# Designing a helical minibinder against a CgmR-like protein

The starting design was a helical minibinder of 84 residues, and it had no well-defined position on its target. That target was the TetR transcriptional regulator CgmR-like C-terminal domain-containing protein of *Actinocatenispora rupis*, possibly represented here by a single domain. All structures and binding outcomes below were computed, and none came from an assay.

Target sequence: MDQISPRIRTTLQDYALEGDPAGIARLGTVVAAGNKPWFADEFAQTLRAGLFTAQWWGTTLYDDDWTEAQADDLDEDLREIWGAVAPGRAYPLDAPGG

Starting binder sequence: SAAAELAEAERRIEAIADRAVERLRRRGIEITPEQKERAKRFALDYLEGEGAELFRDEPDLQSLFIKIARVMIRLRLNILRKAQ

Predicted complex (target, then binder):
Amino acid sequence: MDQISPRIRTTLQDYALEGDPAGIARLGTVVAAGNKPWFADEFAQTLRAGLFTAQWWGTTLYDDDWTEAQADDLDEDLREIWGAVAPGRAYPLDAPGG
Amino acid sequence: SAAAELAEAERRIEAIADRAVERLRRRGIEITPEQKERAKRFALDYLEGEGAELFRDEPDLQSLFIKIARVMIRLRLNILRKAQ
């Protein structure tokens, strides 16, 4: 995987624009209801491929020129989304064997 | 109802503003609760057509204000779009 899929991008824009906490929670509800059953696994694949860069995230969700100065903000957003769409599953970048 | 939808939009704006303030604090930009409330009130007035120039001498506060106003516009448009 060398590009972020359009359906990941569109879904993030529809639910997580500007880091909206209520939107992220609603995405979790949508996924739990069986809508977008592909989202959690594709999000994890995209995350492991390193494709969610600060630059892409800032432009796509914040209309803002993020750099590595926003790495902690990016990590917070990614972890919040994962917790909402895959409750009880370990964050993909936190290696299970440690 | 329209009143319930507006109340929900204001709650979402509050949460987004709180996160923006916290992230600015990490970059060394301190926003007081009074400044946050001014930015929120000004953002509401911006949606009604005024006032991004009022803080031009405080560019960090103006930047926060503009981001909040843009979020509020997009959230209102999303709520209206979904009400169709």

Each trial mutated the best binder so far, called the reference, and was compared with it.

## Helices 1 and 4 of the binder

Trial 1 changed alanine 15 to isoleucine and arginine 19 to valine, and predicted binding got worse. Both mutations put branched hydrophobic side chains on helix 1, and the second removed a positive charge. Neither design settled into a reliable pose, so contacts could not explain the difference. The starting design remained the reference.

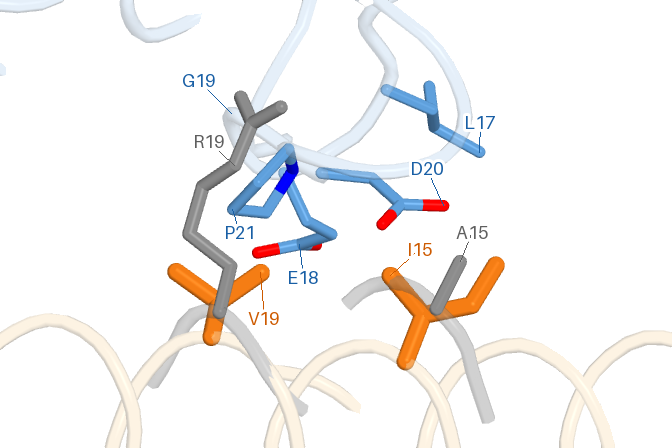
Alanine 15 to isoleucine and arginine 19 to valine near target residues Leu17 to Pro21, with the old binder laid onto the new pose, old side chains in gray, new ones in orange and target residues in blue. The close-ups each come from a single predicted structure, whose polar contacts are dashed; the text goes by what most predictions agree on, which may be fewer bonds.

In trial 2, isoleucine 73 to glutamate seemed to enhance predicted affinity. The binder now took up a defined position, although its new Glu73, on helix 4, made no lasting contact with the target. The benefit was presumably indirect, perhaps through the way the binder's own helices arranged themselves. This variant became the reference.

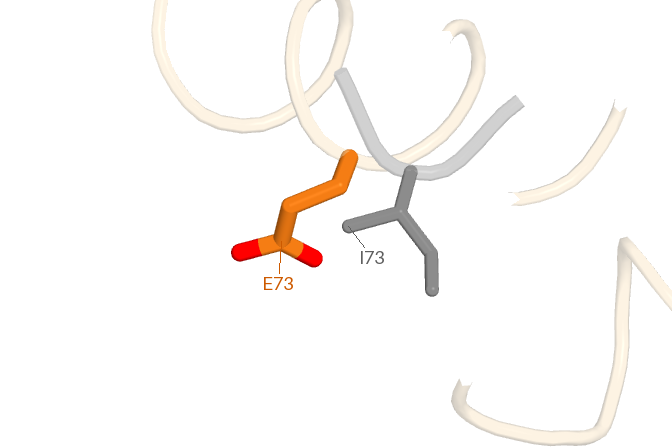
Isoleucine 73 to glutamate, with no target residue close enough to be drawn.

## Helix 4 and the target's loops

Trial 3 turned to arginine 70 to glutamate, which hurt predicted binding. From helix 4, Arg70 had formed salt bridges with the target's Glu18 and Asp63 and a hydrogen bond to the backbone of its Tyr62. With glutamate there, the binder no longer had a dependable pose. A negative charge facing acidic loops probably turned attraction into repulsion, and arginine was retained.

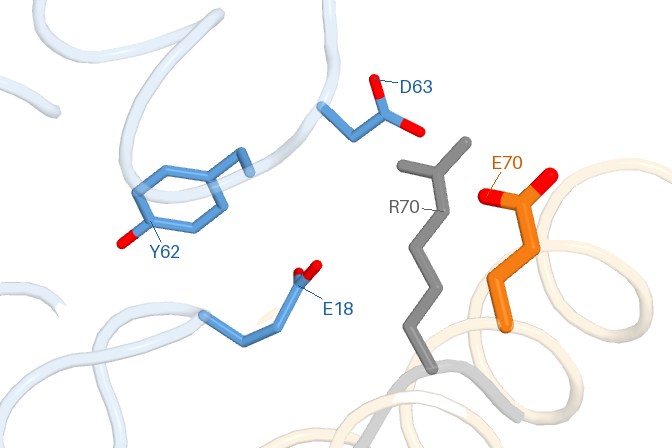
Arginine 70 to glutamate, shown with the target's Glu18, Tyr62 and Asp63.

When trial 4 combined arginine 19 to lysine with valine 71 to threonine, predicted binding got better. Arg19 had paired with the target's Glu80. Lys19 kept that salt bridge, added one to Asp77 and donated a hydrogen bond to the backbone of the target's Gly19. On helix 4, Val71 had rested against the target's Glu18, whereas Thr71 only grazed it.

Elsewhere, the binder's Ile16 came to pack against the target's Glu18 and its Arg23 bonded to the backbone of the target's Asp73, while its Arg70 gave up the salt bridge to Glu18. Helix 1 appeared to be better seated, but neither mutation was tested alone. Both were carried forward.

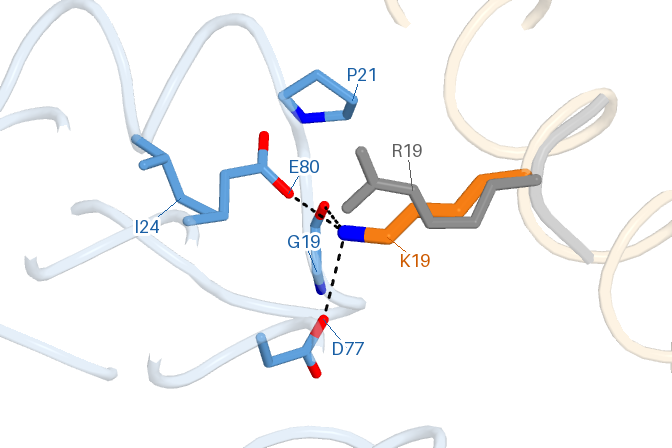
Arginine 19 to lysine, shown with the target's Gly19, Pro21, Ile24, Asp77 and Glu80.

Lysine 67 to asparagine, in trial 5, appeared to diminish computed affinity. Lys67, on helix 4, had only brushed the target's Glu18, Tyr62 and Asp64, while Asn67 packed against Glu18. Closer contact thus brought no advantage. A plausible reading is that lysine's positive charge was useful near these acidic residues even without a salt bridge. Lys67 stayed.

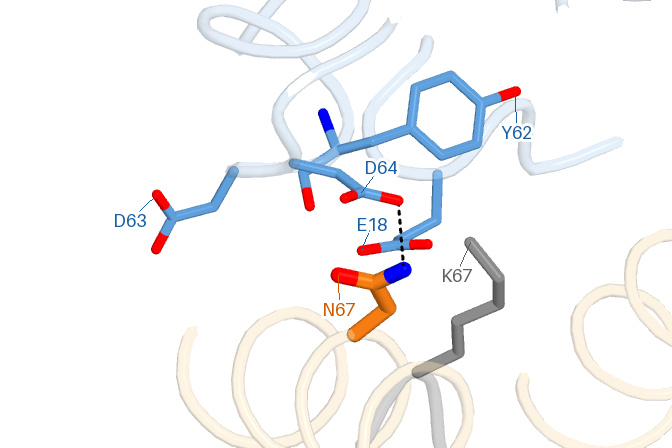
Lysine 67 to asparagine, shown with the target's Glu18, Tyr62, Asp63 and Asp64.

Trial 6 tested arginine 70 to leucine, and it weakened binding in the model. In the reference, Arg70 lay against the target's Asp63, formed a salt bridge with it and hydrogen-bonded to the backbone of Tyr62 and Asp63. Leu70 held no persistent contact, and the binder's Ile16 also lost its packing on the target's Glu18. Since leucine is uncharged, the result suggested that arginine contributed something beyond avoiding repulsion. The mutation was discarded.

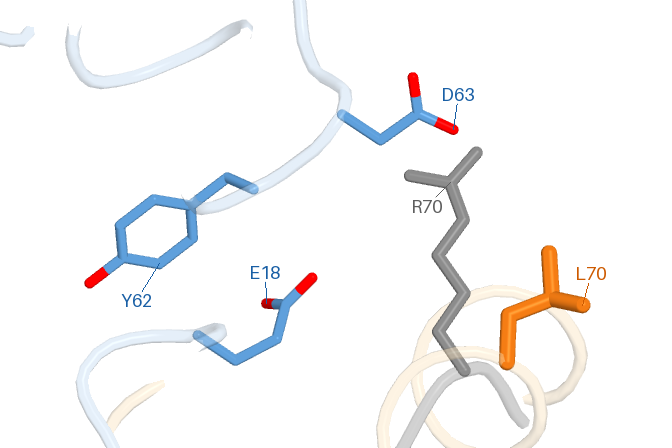
Arginine 70 to leucine, shown with the target's Glu18, Tyr62 and Asp63.

With isoleucine 16 to leucine, arginine 27 to glutamine and arginine 70 to lysine together in trial 7, predicted binding declined. Ile16 had packed against the target's Glu18 and Asp20, but Leu16 only skimmed them and Pro21. Gln27 could not maintain the salt bridge that Arg27 had made with the target's Asp73. Lys70 paired with the target's Glu18 instead of holding Tyr62 and Asp63, so conserving the charge did not conserve the partners.

The binder's Lys19 gained packing on the target's Pro21, evidently too little to compensate. The loss could not be assigned to any one mutation, and none was kept.

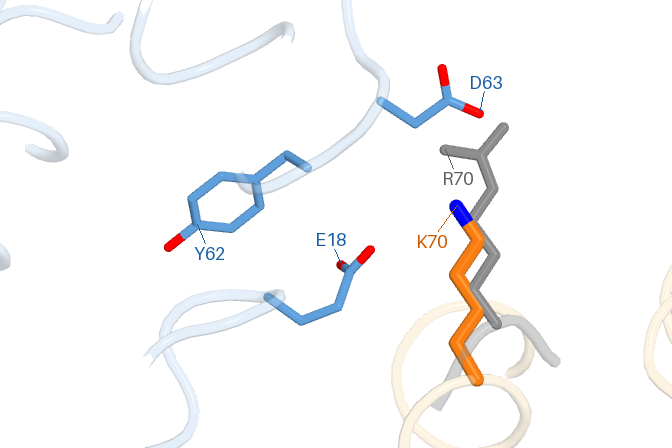
Arginine 70 to lysine, shown with the target's Glu18, Tyr62 and Asp63.

## Helix 1 and the target's helical face

In trial 8, arginine 12 to alanine, lysine 19 to isoleucine and arginine 23 to lysine seemed to reduce predicted affinity sharply. Arg12 had formed a salt bridge with the target's Asp20 and packed on its Ala22, though it also lay near the like charge of the target's Arg26. Lys19 had engaged the target's Gly19, Asp77 and Glu80. Arg23 had formed salt bridges with the target's Asp73, Glu76 and Asp77, and hydrogen bonds with Tyr62 and the Asp73 backbone.

The variant found no consistent pose. Stripping charge from helix 1 while exchanging arginine's broad guanidinium group for an amine probably removed too much anchoring at once. The reference was unchanged.

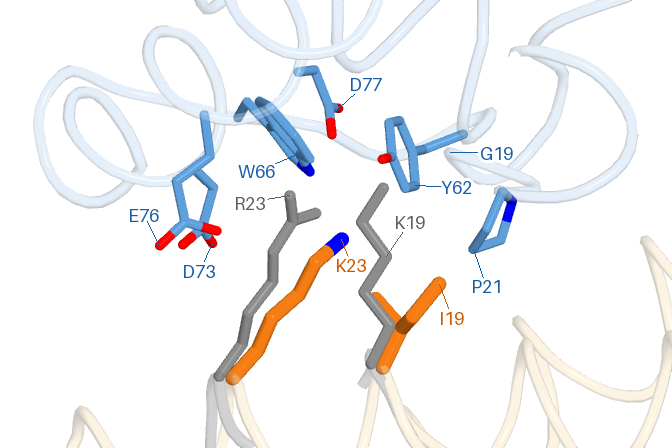
Arginine 23 to lysine and lysine 19 to isoleucine, with the variant laid onto the earlier design's pose near the target's Gly19, Tyr62, Asp73, Glu76 and Asp77.

Trial 9 introduced isoleucine 16 to proline, arginine 23 to histidine and arginine 70 to asparagine, which badly hurt predicted binding. Ile16 had packed on the target's Glu18 and Asp20, Arg23 had held the acidic cluster around its Asp73, and Arg70 had bound its Tyr62 and Asp63. No reliable pose remained. Proline tends to disrupt helices, and histidine and asparagine are shorter than arginine and largely or wholly uncharged. Any of these could have contributed, and all were dropped.

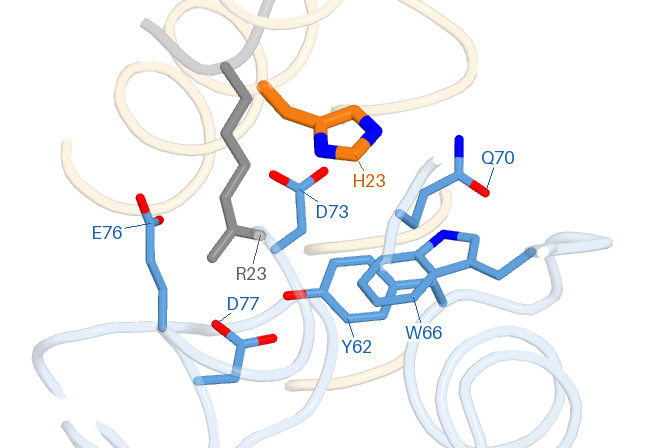
Arginine 23 to histidine, with the variant laid onto the earlier design's pose near the target's Tyr62, Trp66, Asp73, Glu76 and Asp77.

For arginine 27 to histidine, in trial 10, binding was predicted to get worse. The salt bridge from Arg27 to the target's Asp73 gave way to glancing contact with Ala69 and Asp73. Glutamine had lost the same bridge in trial 7, which suggested that this position needed both length and positive charge. Arg27 was retained.

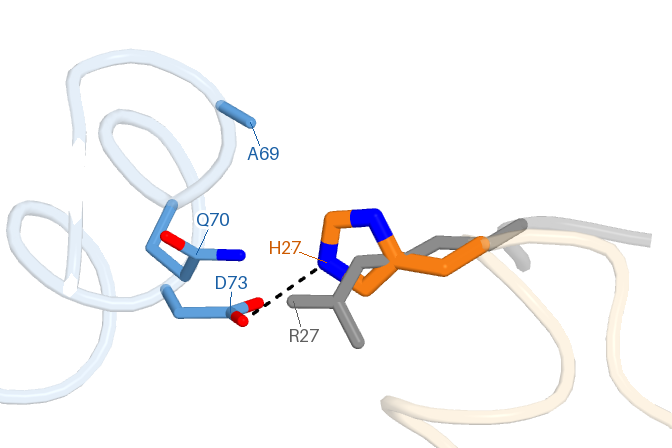
Arginine 27 to histidine, shown with the target's Ala69, Gln70 and Asp73.

Lysine 19 to asparagine, lysine 67 to histidine and arginine 74 to isoleucine, in trial 11, appeared to diminish modelled affinity greatly. Lys19 had bridged to the target's Asp77 and Glu80, Lys67 had lain at the edge of its acidic loops, and Arg74 had packed against its Leu17. The variant could not be placed with any certainty. Each mutation removed a positive charge from a binder facing an acidic surface, a likely shared cause, though their separate effects were unknown. None was adopted.

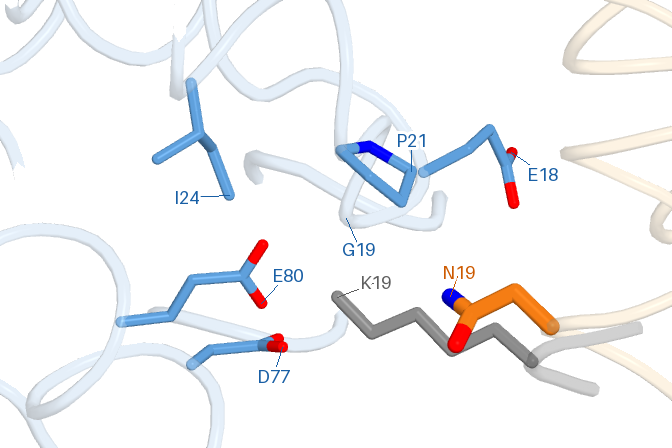
Lysine 19 to asparagine, with the variant laid onto the earlier design's pose near the target's Glu18, Gly19, Asp77 and Glu80.

## In and around the interface

Trial 12 brought together alanine 15 to glycine, aspartate 60 to glutamate and isoleucine 68 to leucine, and these helped predicted binding. Ala15 had packed on the target's Pro21, which Gly15 scarcely reached. Positions 60 and 68, on helix 4, had no sustained target contact before or after. The binder's Lys67 gained packing on the target's Glu18, while its Arg27 lost the salt bridge to Asp73. These contacts did not clearly explain the gain or single out a mutation. All three entered the reference.

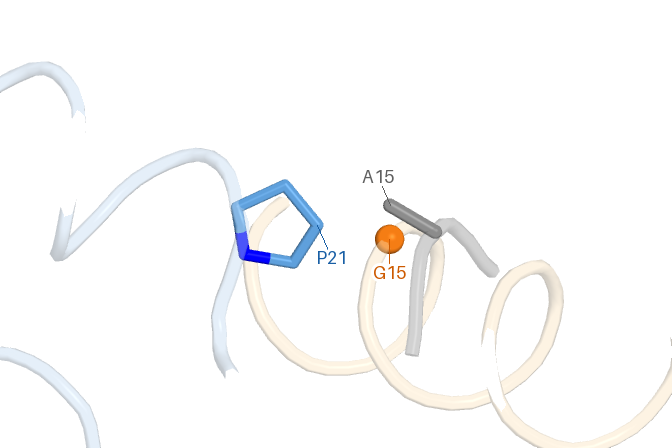
Alanine 15 to glycine, shown with the target's Pro21.

When trial 13 changed glycine 15 to tryptophan, predicted binding got much worse. Gly15 had sat just within reach of the target's Pro21, and with tryptophan the binder lost its defined pose. There was probably too little room for an indole ring where helix 1 passed the target. That reading also fitted the unfavorable isoleucine-containing variant of trial 1. Glycine stayed.

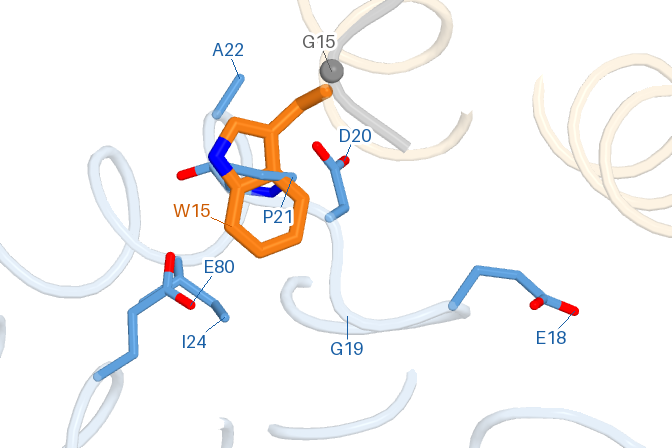
Glycine 15 to tryptophan, with the variant laid onto the earlier design's pose near the target's Glu18 to Ala22, Ile24 and Glu80.

In trial 14, leucine 75 to phenylalanine seemed to enhance computed affinity. Leu75, on helix 4, had made no regular contact with the target, and Phe75 just reached its Asp20. A salt bridge also appeared between the binder's Glu8 and the target's Arg26. The larger ring may have adjusted how the binder's helices sat, since its direct contact was so light. The mutation was carried forward.

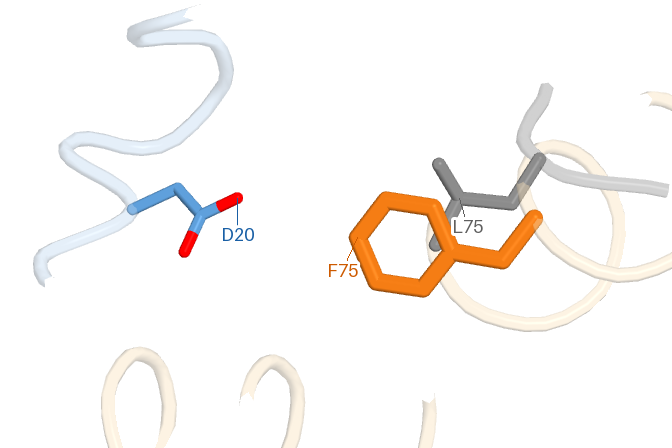
Leucine 75 to phenylalanine, shown with the target's Asp20.

Trial 15 examined arginine 23 to asparagine, which severely weakened predicted binding. Arg23's salt bridges to the target's Asp73, Glu76 and Asp77 disappeared along with its hydrogen bonds, leaving Asn23 in faint contact with Tyr62 and Asp73. The binder's Lys19 picked up the target's Glu76 but released the backbone of its Gly19.

This trial isolated position 23, which trials 8 and 9 had changed only in combination. A short, neutral amide apparently could neither span the acidic cluster nor offset its charge. Arginine was kept.

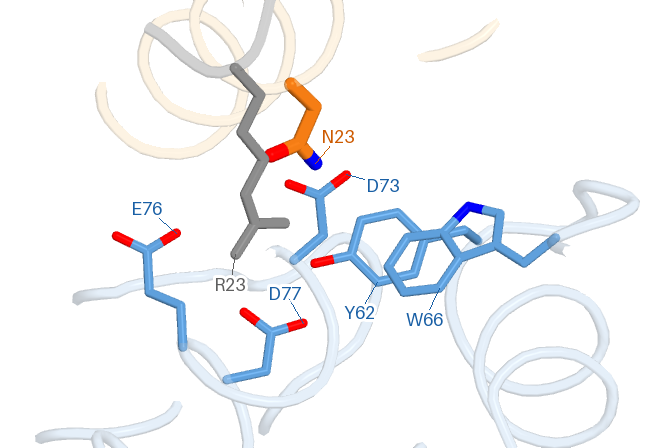
Arginine 23 to asparagine, shown with the target's Tyr62, Trp66, Asp73, Glu76 and Asp77.

With alanine 20 to lysine, glutamate 48 to proline and glycine 49 to glutamate in trial 16, predicted binding improved. Ala20 had made no stable contact, whereas Lys20 lay along the target's Glu18 and formed a salt bridge with it. Positions 48 and 49, on helix 3, stayed out of the interface.

The binder's Arg27 regained its bridge to the target's Asp73 as the binder's Arg26 lost one to the same residue, and Lys67 ceased packing on the target's Glu18. Lys20 offered the most direct explanation, but an indirect effect from helix 3 could not be excluded. All three mutations were kept.

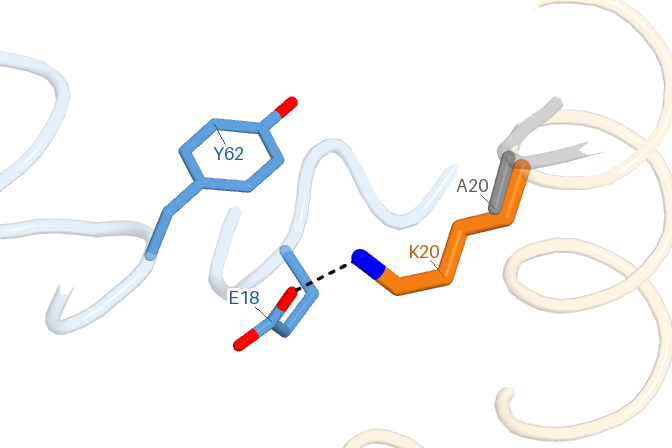
Alanine 20 to lysine, shown with the target's Glu18 and Tyr62.

## The interface as a whole

The variant from trial 16 was the best design overall. It had a well-defined modelled interface and was predicted to bind far better than the starting design.

Final binder sequence: SAAAELAEAERRIEGIADKKVERLRRRGIEITPEQKERAKRFALDYLPEEGAELFRDEPELQSLFIKLARTMERFRLNILRKAQ

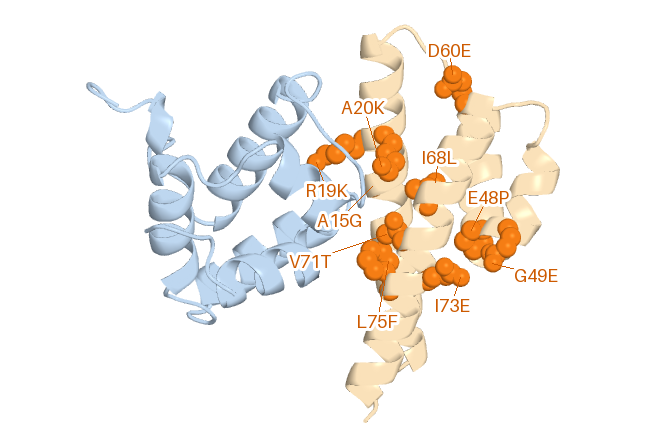
The final complex, with the target in pale blue, the binder in pale orange and side chains that differ from the start as orange spheres.

The predictions favored long, positively charged side chains along helix 1, facing the target's acidic surface. Arg23 had the strongest support, engaging the target's Tyr62, Asp73, Glu76 and Asp77. Around it, Lys19 paired with the target's Asp77 and Glu80, Arg26 with Glu76, and Arg27 with Asp73. Against the target's loop, Arg12 bound Asp20 and the backbone of Asp14, Lys20 bound Glu18, and the hydrophobic Ile16 packed on Glu18 and Asp20.

On helix 4, Lys67 ended up bound to the target's Glu18 and the Tyr62 backbone, Thr71 packed on Glu18, and Arg74 on Leu17. Arginine was preferred at position 70 whenever it was tested, although it was not among the final design's principal contacts. Glu73 and Phe75 were also favored, probably for indirect reasons.

The predictions argued against bulk at binder position 15, against a negative or hydrophobic side chain at 70, and against shorter, neutral replacements at 23, 27 and 67. They favored a binder that met this target's carboxylates with basic side chains long enough to reach them, and that left room beside its Pro21.